Shaping a minibinder against a DsbD domain protein

The starting design was a helical minibinder of 71 residues, set against a protein-disulfide reductase DsbD domain-containing protein from unclassified Paraflavitalea, possibly one domain of it. All structures were generated by modelling, and every effect on binding was computed from them rather than measured.

Target sequence: MRSYFLLLLVTIGFSTLQAQDKAVNWTANARKIDNKTYEVRIVAEIGNNWHLYSQNAGPDMPAPTVISFNRNPLVLVNGKPKEVGKLITKKEAALDAVVNYYEQRVEFVQVVKLKGKVKTNFTGKVEYTVCNNTRCLPPADYDFTVNIGG

Starting design: DEEAELLPLYQRWKALGLKNRKLHARAQFSIIFLAKINTGKVPMTEEEAESVRAEAEEVRRELEAEIAANQ

Folding the sequences together gives this model.
Amino acid sequence: MRSYFLLLLVTIGFSTLQAQDKAVNWTANARKIDNKTYEVRIVAEIGNNWHLYSQNAGPDMPAPTVISFNRNPLVLVNGKPKEVGKLITKKEAALDAVVNYYEQRVEFVQVVKLKGKVKTNFTGKVEYTVCNNTRCLPPADYDFTVNIGG
Amino acid sequence: DEEAELLPLYQRWKALGLKNRKLHARAQFSIIFLAKINTGKVPMTEEEAESVRAEAEEVRRELEAEIAANQ
């Protein structure tokens, strides 16, 4: 009588522990709001003590959030994304300027229309800067893809 | 002080209409952070304050260089 053990290689799954000090975490999703109309939400979860500038950050602020969409001939895009969040407006006395930014969470909401009964990707890029009270991180990009249609 | 020197230098540089987006941003943030050091209203470690001052010094040098090159 002989015991042969089948060697089960248990791969230790790496826990994807998101860094708790990450300054911002981006996600994007889409939902249907009408027959050919979709709502695209680009969501920033902003880390404690960090802030993210509005698309309209202020006339003299150098780091507004810039959202651009890749051309897709099946998709009509009109206007700029709307911002959903608690806007903070502050005067920076050192520059005699008004700045607009968010803490904790902001959503950038774009309504798009699909040309016809098709499935396609809607893609784009967010260029952004986050700062705390003592420094700013280098400008960075978030590239997003959402599926619409069907 | 460093803020009092940097702000008018930045204004002179800005008035030239030069297109250097990165230097523009660095100068504005340096002025903001130096002001926070000077008011003392925002908690900041000595290491953080020195980092702000070091960046502001590099910005000052770059602003001066661009002004000189465009006279």
């Amino acid at each position: 009588m002989r015991s042969y053990f089948l060697l089960l290689l248990v791969t230790i799954g790496f826990s994807t522990l998101q860094a708790q000090d990450k300054a911002v975490n981006w996600t994007a999703n889409a939902r249907k709001i009408d027959n050919k109309t979709y709502e695209v939400r680009i969501v920033a979860e902003i880390g404690n003590n960090w802030h993210l500038y509005s698309q309209n950050a202020g006339p003299d602020m150098p780091a507004p959030t810039v959202i651009s969409f890749n051309r897709n001939p099946l998709v009509l895009v009109n206007g700029k994304p709307k911002e959903v969040g608690k806007l903070i407006t502050k005067k920076e006395a050192a520059l005699d300027a008004v700045v607009n930014y968010y803490e904790q969470r902001v959503e950038f909401v774009q309504v798009v229309k699909l040309k016809g009964k098709v499935k396609t990707n809607f893609t784009g890029k967010v260029e952004y800067t986050v700062c705390n009270n003592t420094r700013c991180l280098p400008p960075a990009d978030y590239d997003f893809t959402v599926n619409i249609g069907g | 002080d460093e803020e009092a020197e940097l702000l008018p230098l930045y204004q002179r540089w800005k008035a030239l209409g030069l297109k250097n987006r990165k230097l523009h941003a660095r100068a504005q943030f340096s002025i903001i952070f130096l002001a926070k050091i000077n008011t003392g209203k925002v908690p900041m470690t000595e290491e953080e304050a020195e980092s702000v001052r070091a960046e502001a010094e590099e910005v000052r040098r770059e602003l001066e260089a661009e002004i000189a090159a465009n006279q």

The binder's second helix made most of the contacts. Its Gln28, Phe29, Ile31 and Ile32 covered a largely nonpolar target surface around Pro62 and Leu95, while Phe33 lay along the target loop from Asn133 to Cys136. The binder's following loop and third helix also met that target loop, and its first helix reached the target's Asp60. The starting design was the current lead until a trial improved on it.

1. Val42Ala and Glu48Arg altered binder residues resting on the target's Asn133 and Thr134, respectively. Predicted binding was essentially unchanged. Ala42 only grazed Asn133, while Arg48 hydrogen-bonded to the Thr134 backbone and lay against Arg135.

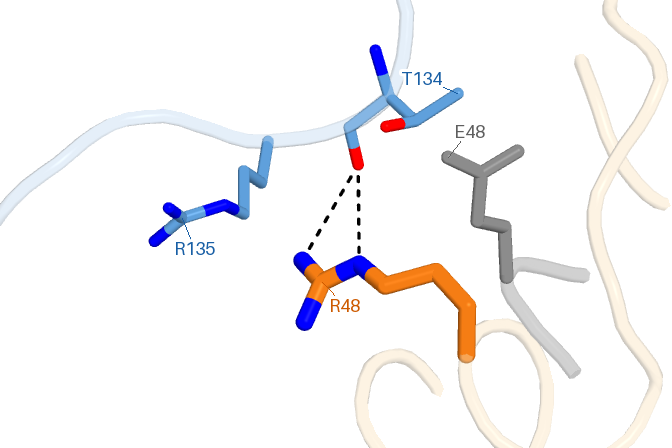
Glu48Arg beside Thr134 and Arg135, with the old side chain gray, the new one orange and target residues blue. Here and below, any dashes link polar atoms that lie close in one sampled model; some don't hold up in repeat predictions, and the text doesn't count them.

2. Gln28Leu was paired with Met44Leu. Gln28 had hydrogen-bonded to the target's Asp60 backbone and touched Pro62 and Leu95, and Met44 had touched Thr134. The pair was predicted to destabilize the complex. No reliable pose emerged, and neither change could be singled out.

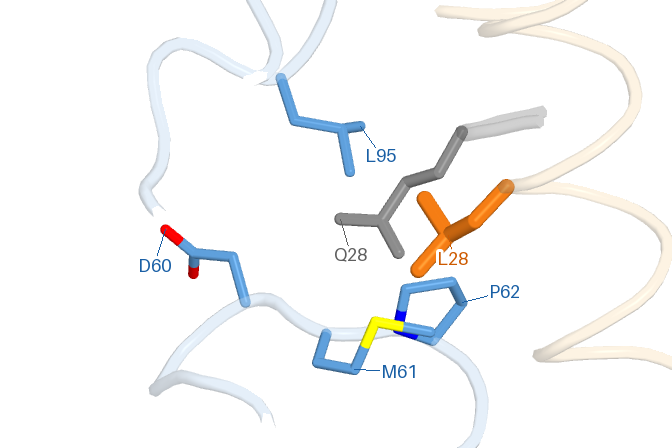
Gln28Leu near the target's Asp60, Pro62 and Leu95.

3. Phe33Val shrank the side chain covering the target's Asn133 to Cys136, and Val52Ile enlarged one that skimmed Thr134. This design was predicted to bind worse and could not be placed with confidence. Valine may have covered the loop poorly, though Ile52 could also have contributed.

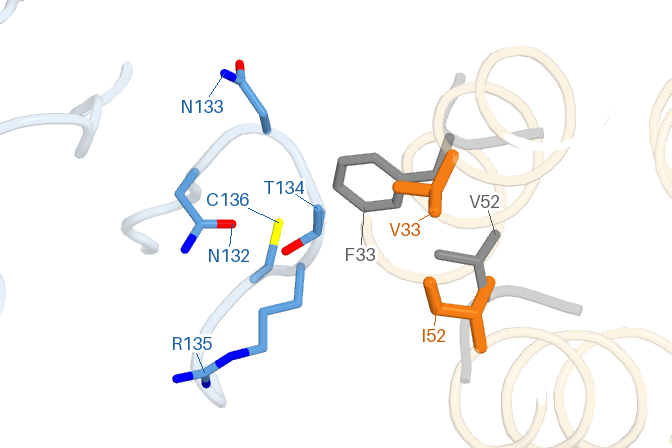
Phe33Val and Val52Ile along the target's Asn132 to Cys136.

4. Glu48Thr shortened a side chain lying against the target's Thr134. The complex was predicted to be about as stable as before. Thr48 scarcely reached Thr134, suggesting that this contact mattered little at this stage.

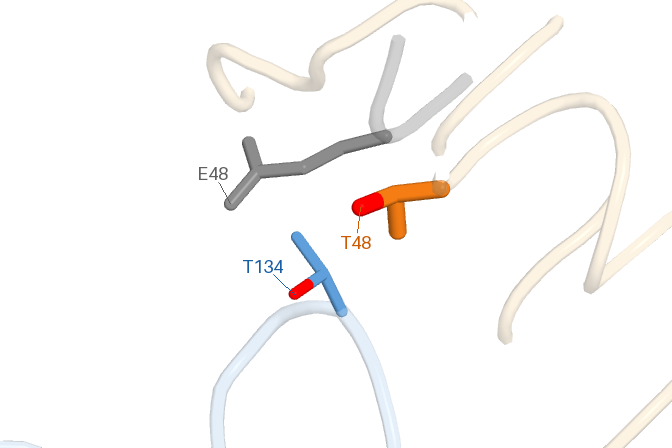
Glu48Thr beside the target's Thr134.

5. Phe29Trp came with Ile31Tyr. Phe29 had nestled among the target's Tyr53, Pro62, Ala63, Cys131 and Cys136, and Ile31 against Ala94 and Leu95. Together they were predicted to destabilize the complex, and the pose was uncertain. Either larger side chain might have crowded the interface.

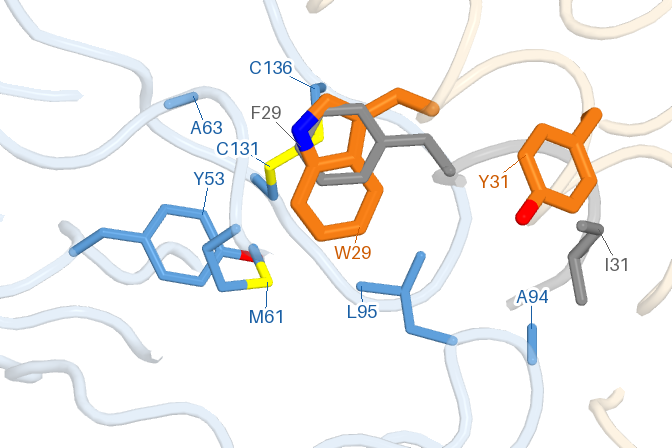
Phe29Trp and Ile31Tyr among the target's Tyr53, Ala94, Leu95, Cys131 and Cys136.

6. Phe33Asp put a small acid in place of the ring on the target's Asn133 to Cys136. Predicted binding held steady. Asp33 touched Arg135 and hydrogen-bonded to the Cys136 backbone. The binder's Lys22, Arg26 and Lys36 gained contacts with the target's Asp141, Pro139 and Thr134, respectively, while Gln28 lost its hydrogen bond. The new contacts may have compensated for the missing ring.

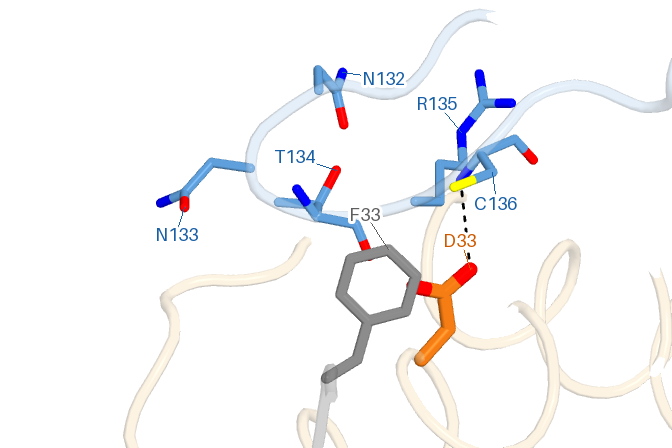
Phe33Asp along the target's Asn132 to Cys136.

7. Phe33Met replaced the same ring, and Glu48Asp shortened the side chain on the target's Thr134. The design was predicted to bind worse, with no dependable pose. Methionine may have offered neither the ring's flat surface nor aspartate's polar contact, but its effect was not isolated.

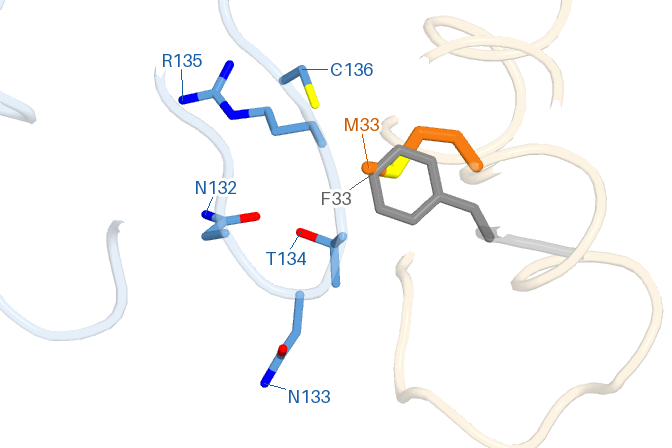
Phe33Met along the target's Asn132 to Cys136.

8. Ile31Met and Val42Tyr changed the residue on the target's Ala94 and Leu95 and the one on Asn133. Predicted stability stayed much the same, although the binder shifted. Met31 made no lasting contact, and Tyr42 just brushed Ala93 and Asn133. A salt bridge from the binder's Lys22 to the target's Asp141 perhaps offset the loss of both polar links to Asp60.

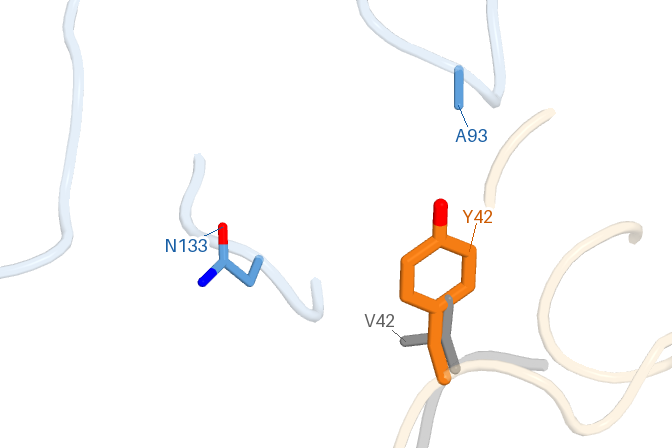
Val42Tyr near the target's Ala93 and Asn133, with the old binder laid onto the new pose.

9. Ile32Val removed one carbon from a side chain touching the target's Glu92 and Leu95. The design was predicted to bind about equally well. Valine kept both contacts, so the extra carbon appeared dispensable.

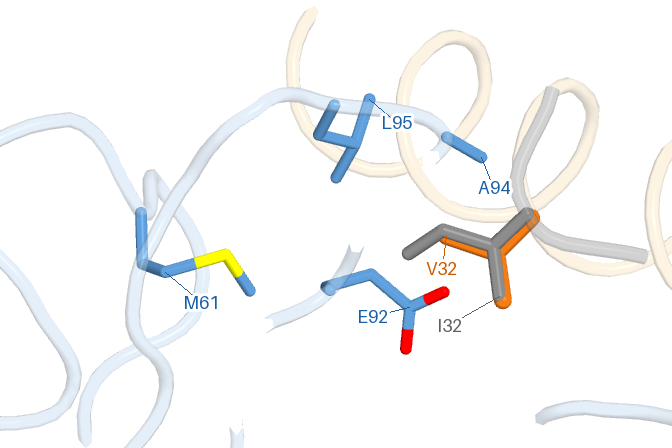
Ile32Val beside the target's Glu92 and Leu95.

10. Lys14Ala replaced the binder's salt-bridge partner for the target's Asp60. This made no appreciable difference to predicted binding. Alanine made no stable contact, so the bridge was probably worth little, as is common where water competes for the charges.

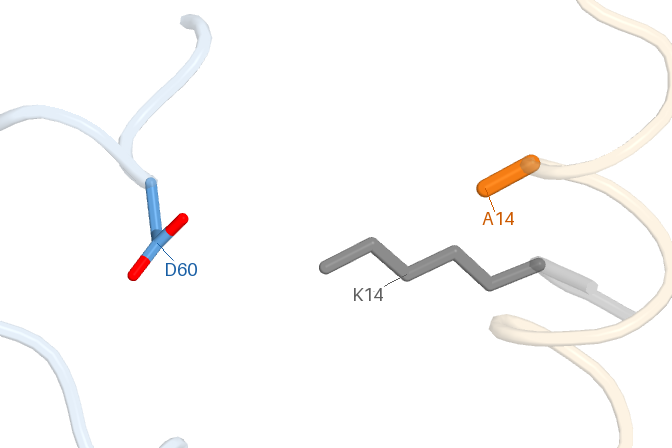
Lys14Ala opposite the target's Asp60.

11. Glu50Ala and Val52Gln both lay in the third helix, where Glu50 had no consistent target contact and Val52 skimmed the target's Thr134. The pair was predicted to stabilize the complex and became the current lead. Gln52 hydrogen-bonded to the Thr134 backbone, which valine's side chain cannot do. That bond was a plausible cause, though Ala50, still out of contact, may have helped by favoring the helix.

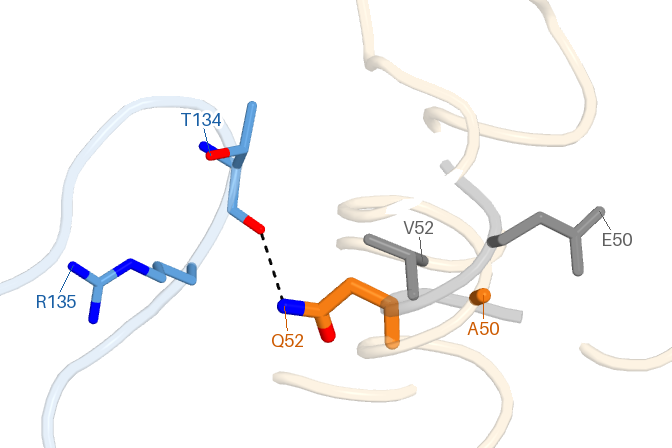
Val52Gln and Glu50Ala, with the target's Thr134 and Arg135.

12. Lys22Tyr changed a second-helix residue that lightly touched the target's Pro139. Relative to the new lead, it was predicted to bind worse. Tyr22 settled against Pro138 and Pro139, but the binder moved and its Phe29 lost the target's Tyr53, Pro62 and Ala63. A peripheral gain seemed to have cost central packing.

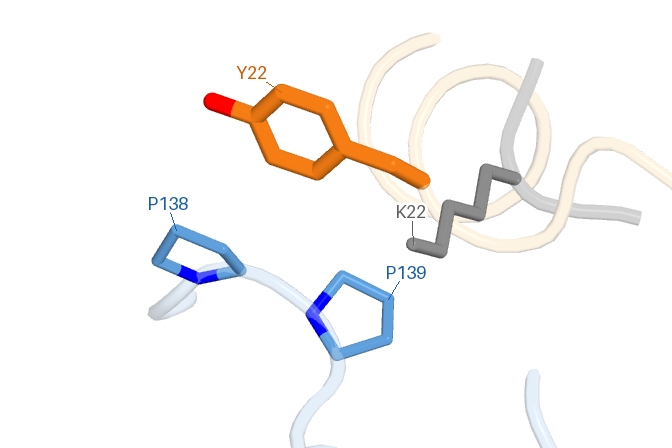
Lys22Tyr beside the target's Pro138 and Pro139.

13. Arg21Gln was combined with Phe29Tyr. In the current lead, Arg21 formed a salt bridge with the target's Glu127, and Phe29 filled its pocket, now also touching Thr129. The combination was predicted to destabilize the complex greatly, leaving no trustworthy pose. A hydroxyl in a mostly nonpolar pocket, the lost charge, or both could have been responsible.

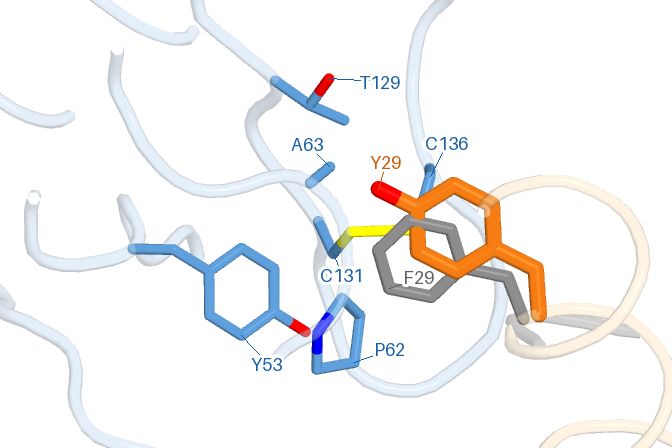
Phe29Tyr among the target's Tyr53, Pro62, Thr129, Cys131 and Cys136.

14. Glu48Ser altered a residue that by now both touched and hydrogen-bonded to the target's Thr134. The variant was predicted to bind worse, and its placement was uncertain. Serine may have been too short to keep these contacts. Arginine and threonine had been tolerated before Ala50 and Gln52 arrived, so any need for glutamate probably depended on context.

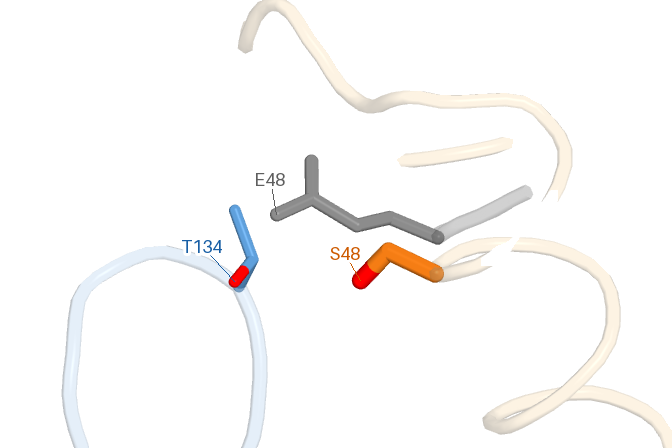
Glu48Ser beside the target's Thr134.

15. Glu2Gln changed a first-helix residue with no regular target contact, and Ala25Gln lengthened one that grazed the target's Ala63. A large stabilization of the complex was predicted, and both changes were carried forward. Gln25 pressed against Ala63 and hydrogen-bonded to Thr129, and the binder's Phe33 regained contact with Asn133. Gln2 remained out of contact, so filling space at position 25 was the likelier explanation, though it was not tested alone.

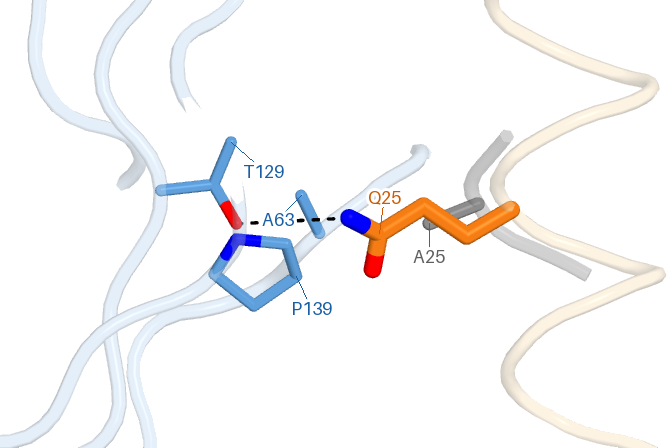
Ala25Gln near the target's Ala63, Thr129 and Pro139.

16. Gln25Arg replaced that new partner of the target's Ala63 and Thr129, while Met44Tyr replaced a residue on Thr134. The design was predicted to bind far worse than the current lead. Without a reliable pose the cause stayed open, although arginine may have been too long, or its charge too costly to bury.

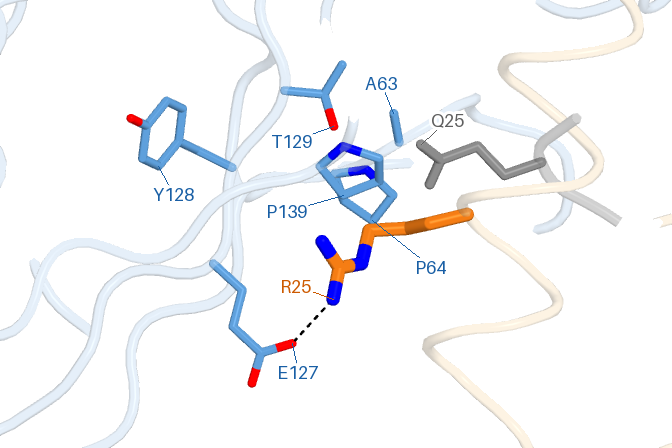
Gln25Arg near the target's Ala63, Glu127 and Thr129.

17. Lys14His accompanied Gln28Ile. Both original residues had polar links to the target's Asp60, and Gln28 also touched Pro62 and Leu95. These changes were predicted to destabilize the complex severely. His14 made no lasting contact, while Ile28 met Met61, Pro62 and Leu95 without the hydrogen bond. Nearby packing rearranged, with the binder's Phe29 trading Pro62 for Met61 and Ile31 leaving Ala94. The earlier tolerance of Ala14 pointed tentatively to Ile28, but the contacts did not explain so large a loss.

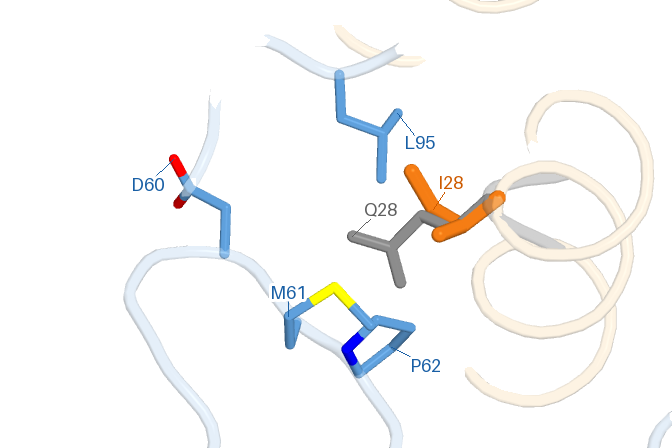
Gln28Ile near the target's Asp60, Met61, Pro62 and Leu95.

18. Phe29Thr shrank the residue in the pocket by the target's Tyr53, Cys131 and Cys136, and Glu48Phe replaced a hydrogen-bonding partner of Thr134. Much worse binding was predicted, and no pose was convincing. An underfilled pocket and a lost hydrogen bond were both plausible causes.

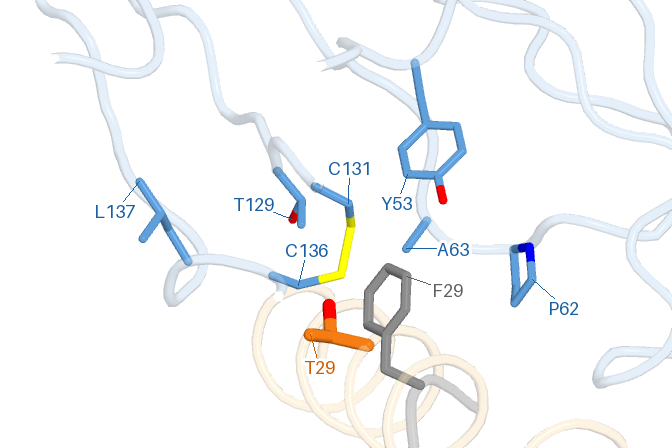
Phe29Thr among the target's Tyr53, Pro62, Cys131 and Cys136.

19. Gln28Phe replaced the residue bonded to the target's Asp60 backbone and resting on Pro62 and Leu95. It was predicted to bind better and became the current lead. The ring spanned Met61, Pro62, Leu95, Ala97 and Val99. The binder's Tyr10 gained Leu95, His24 gained Pro62, and Gln25 switched its hydrogen bond from Thr129 to the Pro62 backbone. Phe29 lost Pro62 and Ile31 lost Ala94, as with Ile28. The ring's reach to Ala97 and Val99, which isoleucine lacked, probably outweighed the losses.

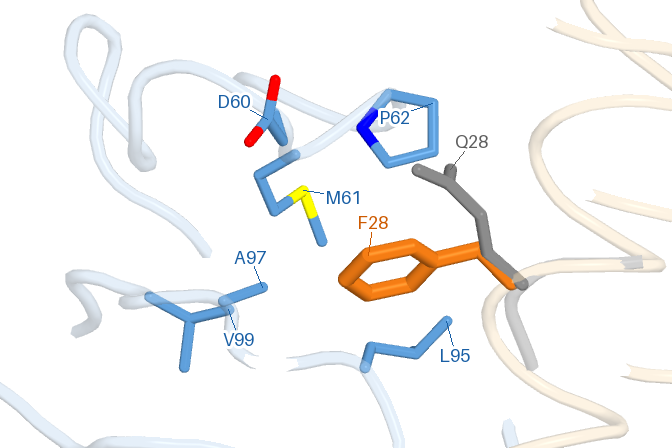
Gln28Phe among the target's Met61, Pro62, Leu95, Ala97 and Val99.

The best design overall carried Glu2Gln, Ala25Gln, Gln28Phe, Glu50Ala and Val52Gln. It was predicted to bind far better than the start, with a confidently modelled interface.

Final design: DQEAELLPLYQRWKALGLKNRKLHQRAFFSIIFLAKINTGKVPMTEEEAASQRAEAEEVRRELEAEIAANQ

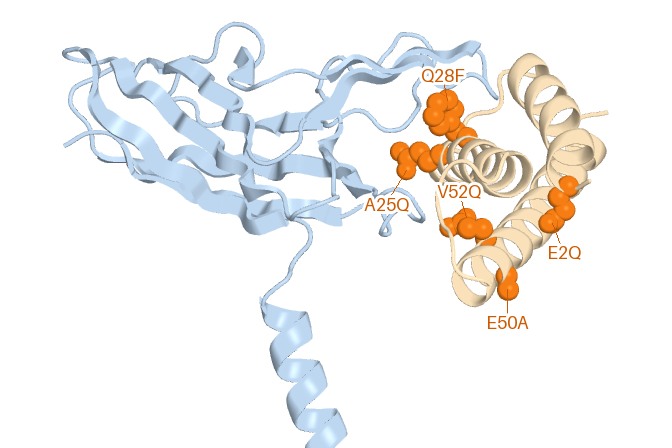
The final complex, with the target pale blue, the binder pale orange and side chains differing from the start as orange spheres.

Against this target, the predictions favored a second helix with two central phenylalanines: Phe28 over the target's nonpolar patch from Met61 to Val99, and Phe29 in the pocket by Tyr53, Cys131 and Cys136. Beside them, they favored glutamine at binder position 25, able both to pack and to hydrogen-bond, and a branched nonpolar residue at 32. The target's Asn133 to Cys136 loop suited Phe33, or aspartate in the starting design, together with hydrogen bonds to Thr134 from the binder's Glu48 and Gln52. Binder positions 14 and 42 appeared forgiving.

The predictions disfavored Tyr22, which drew Phe29 away from part of its pocket, and Ser48 once Ala50 and Gln52 were present. They also argued against replacing Phe29, and against Gln21, Arg25, Leu28, Ile28, Val33 and Met33, although each of these was seen only alongside a second change.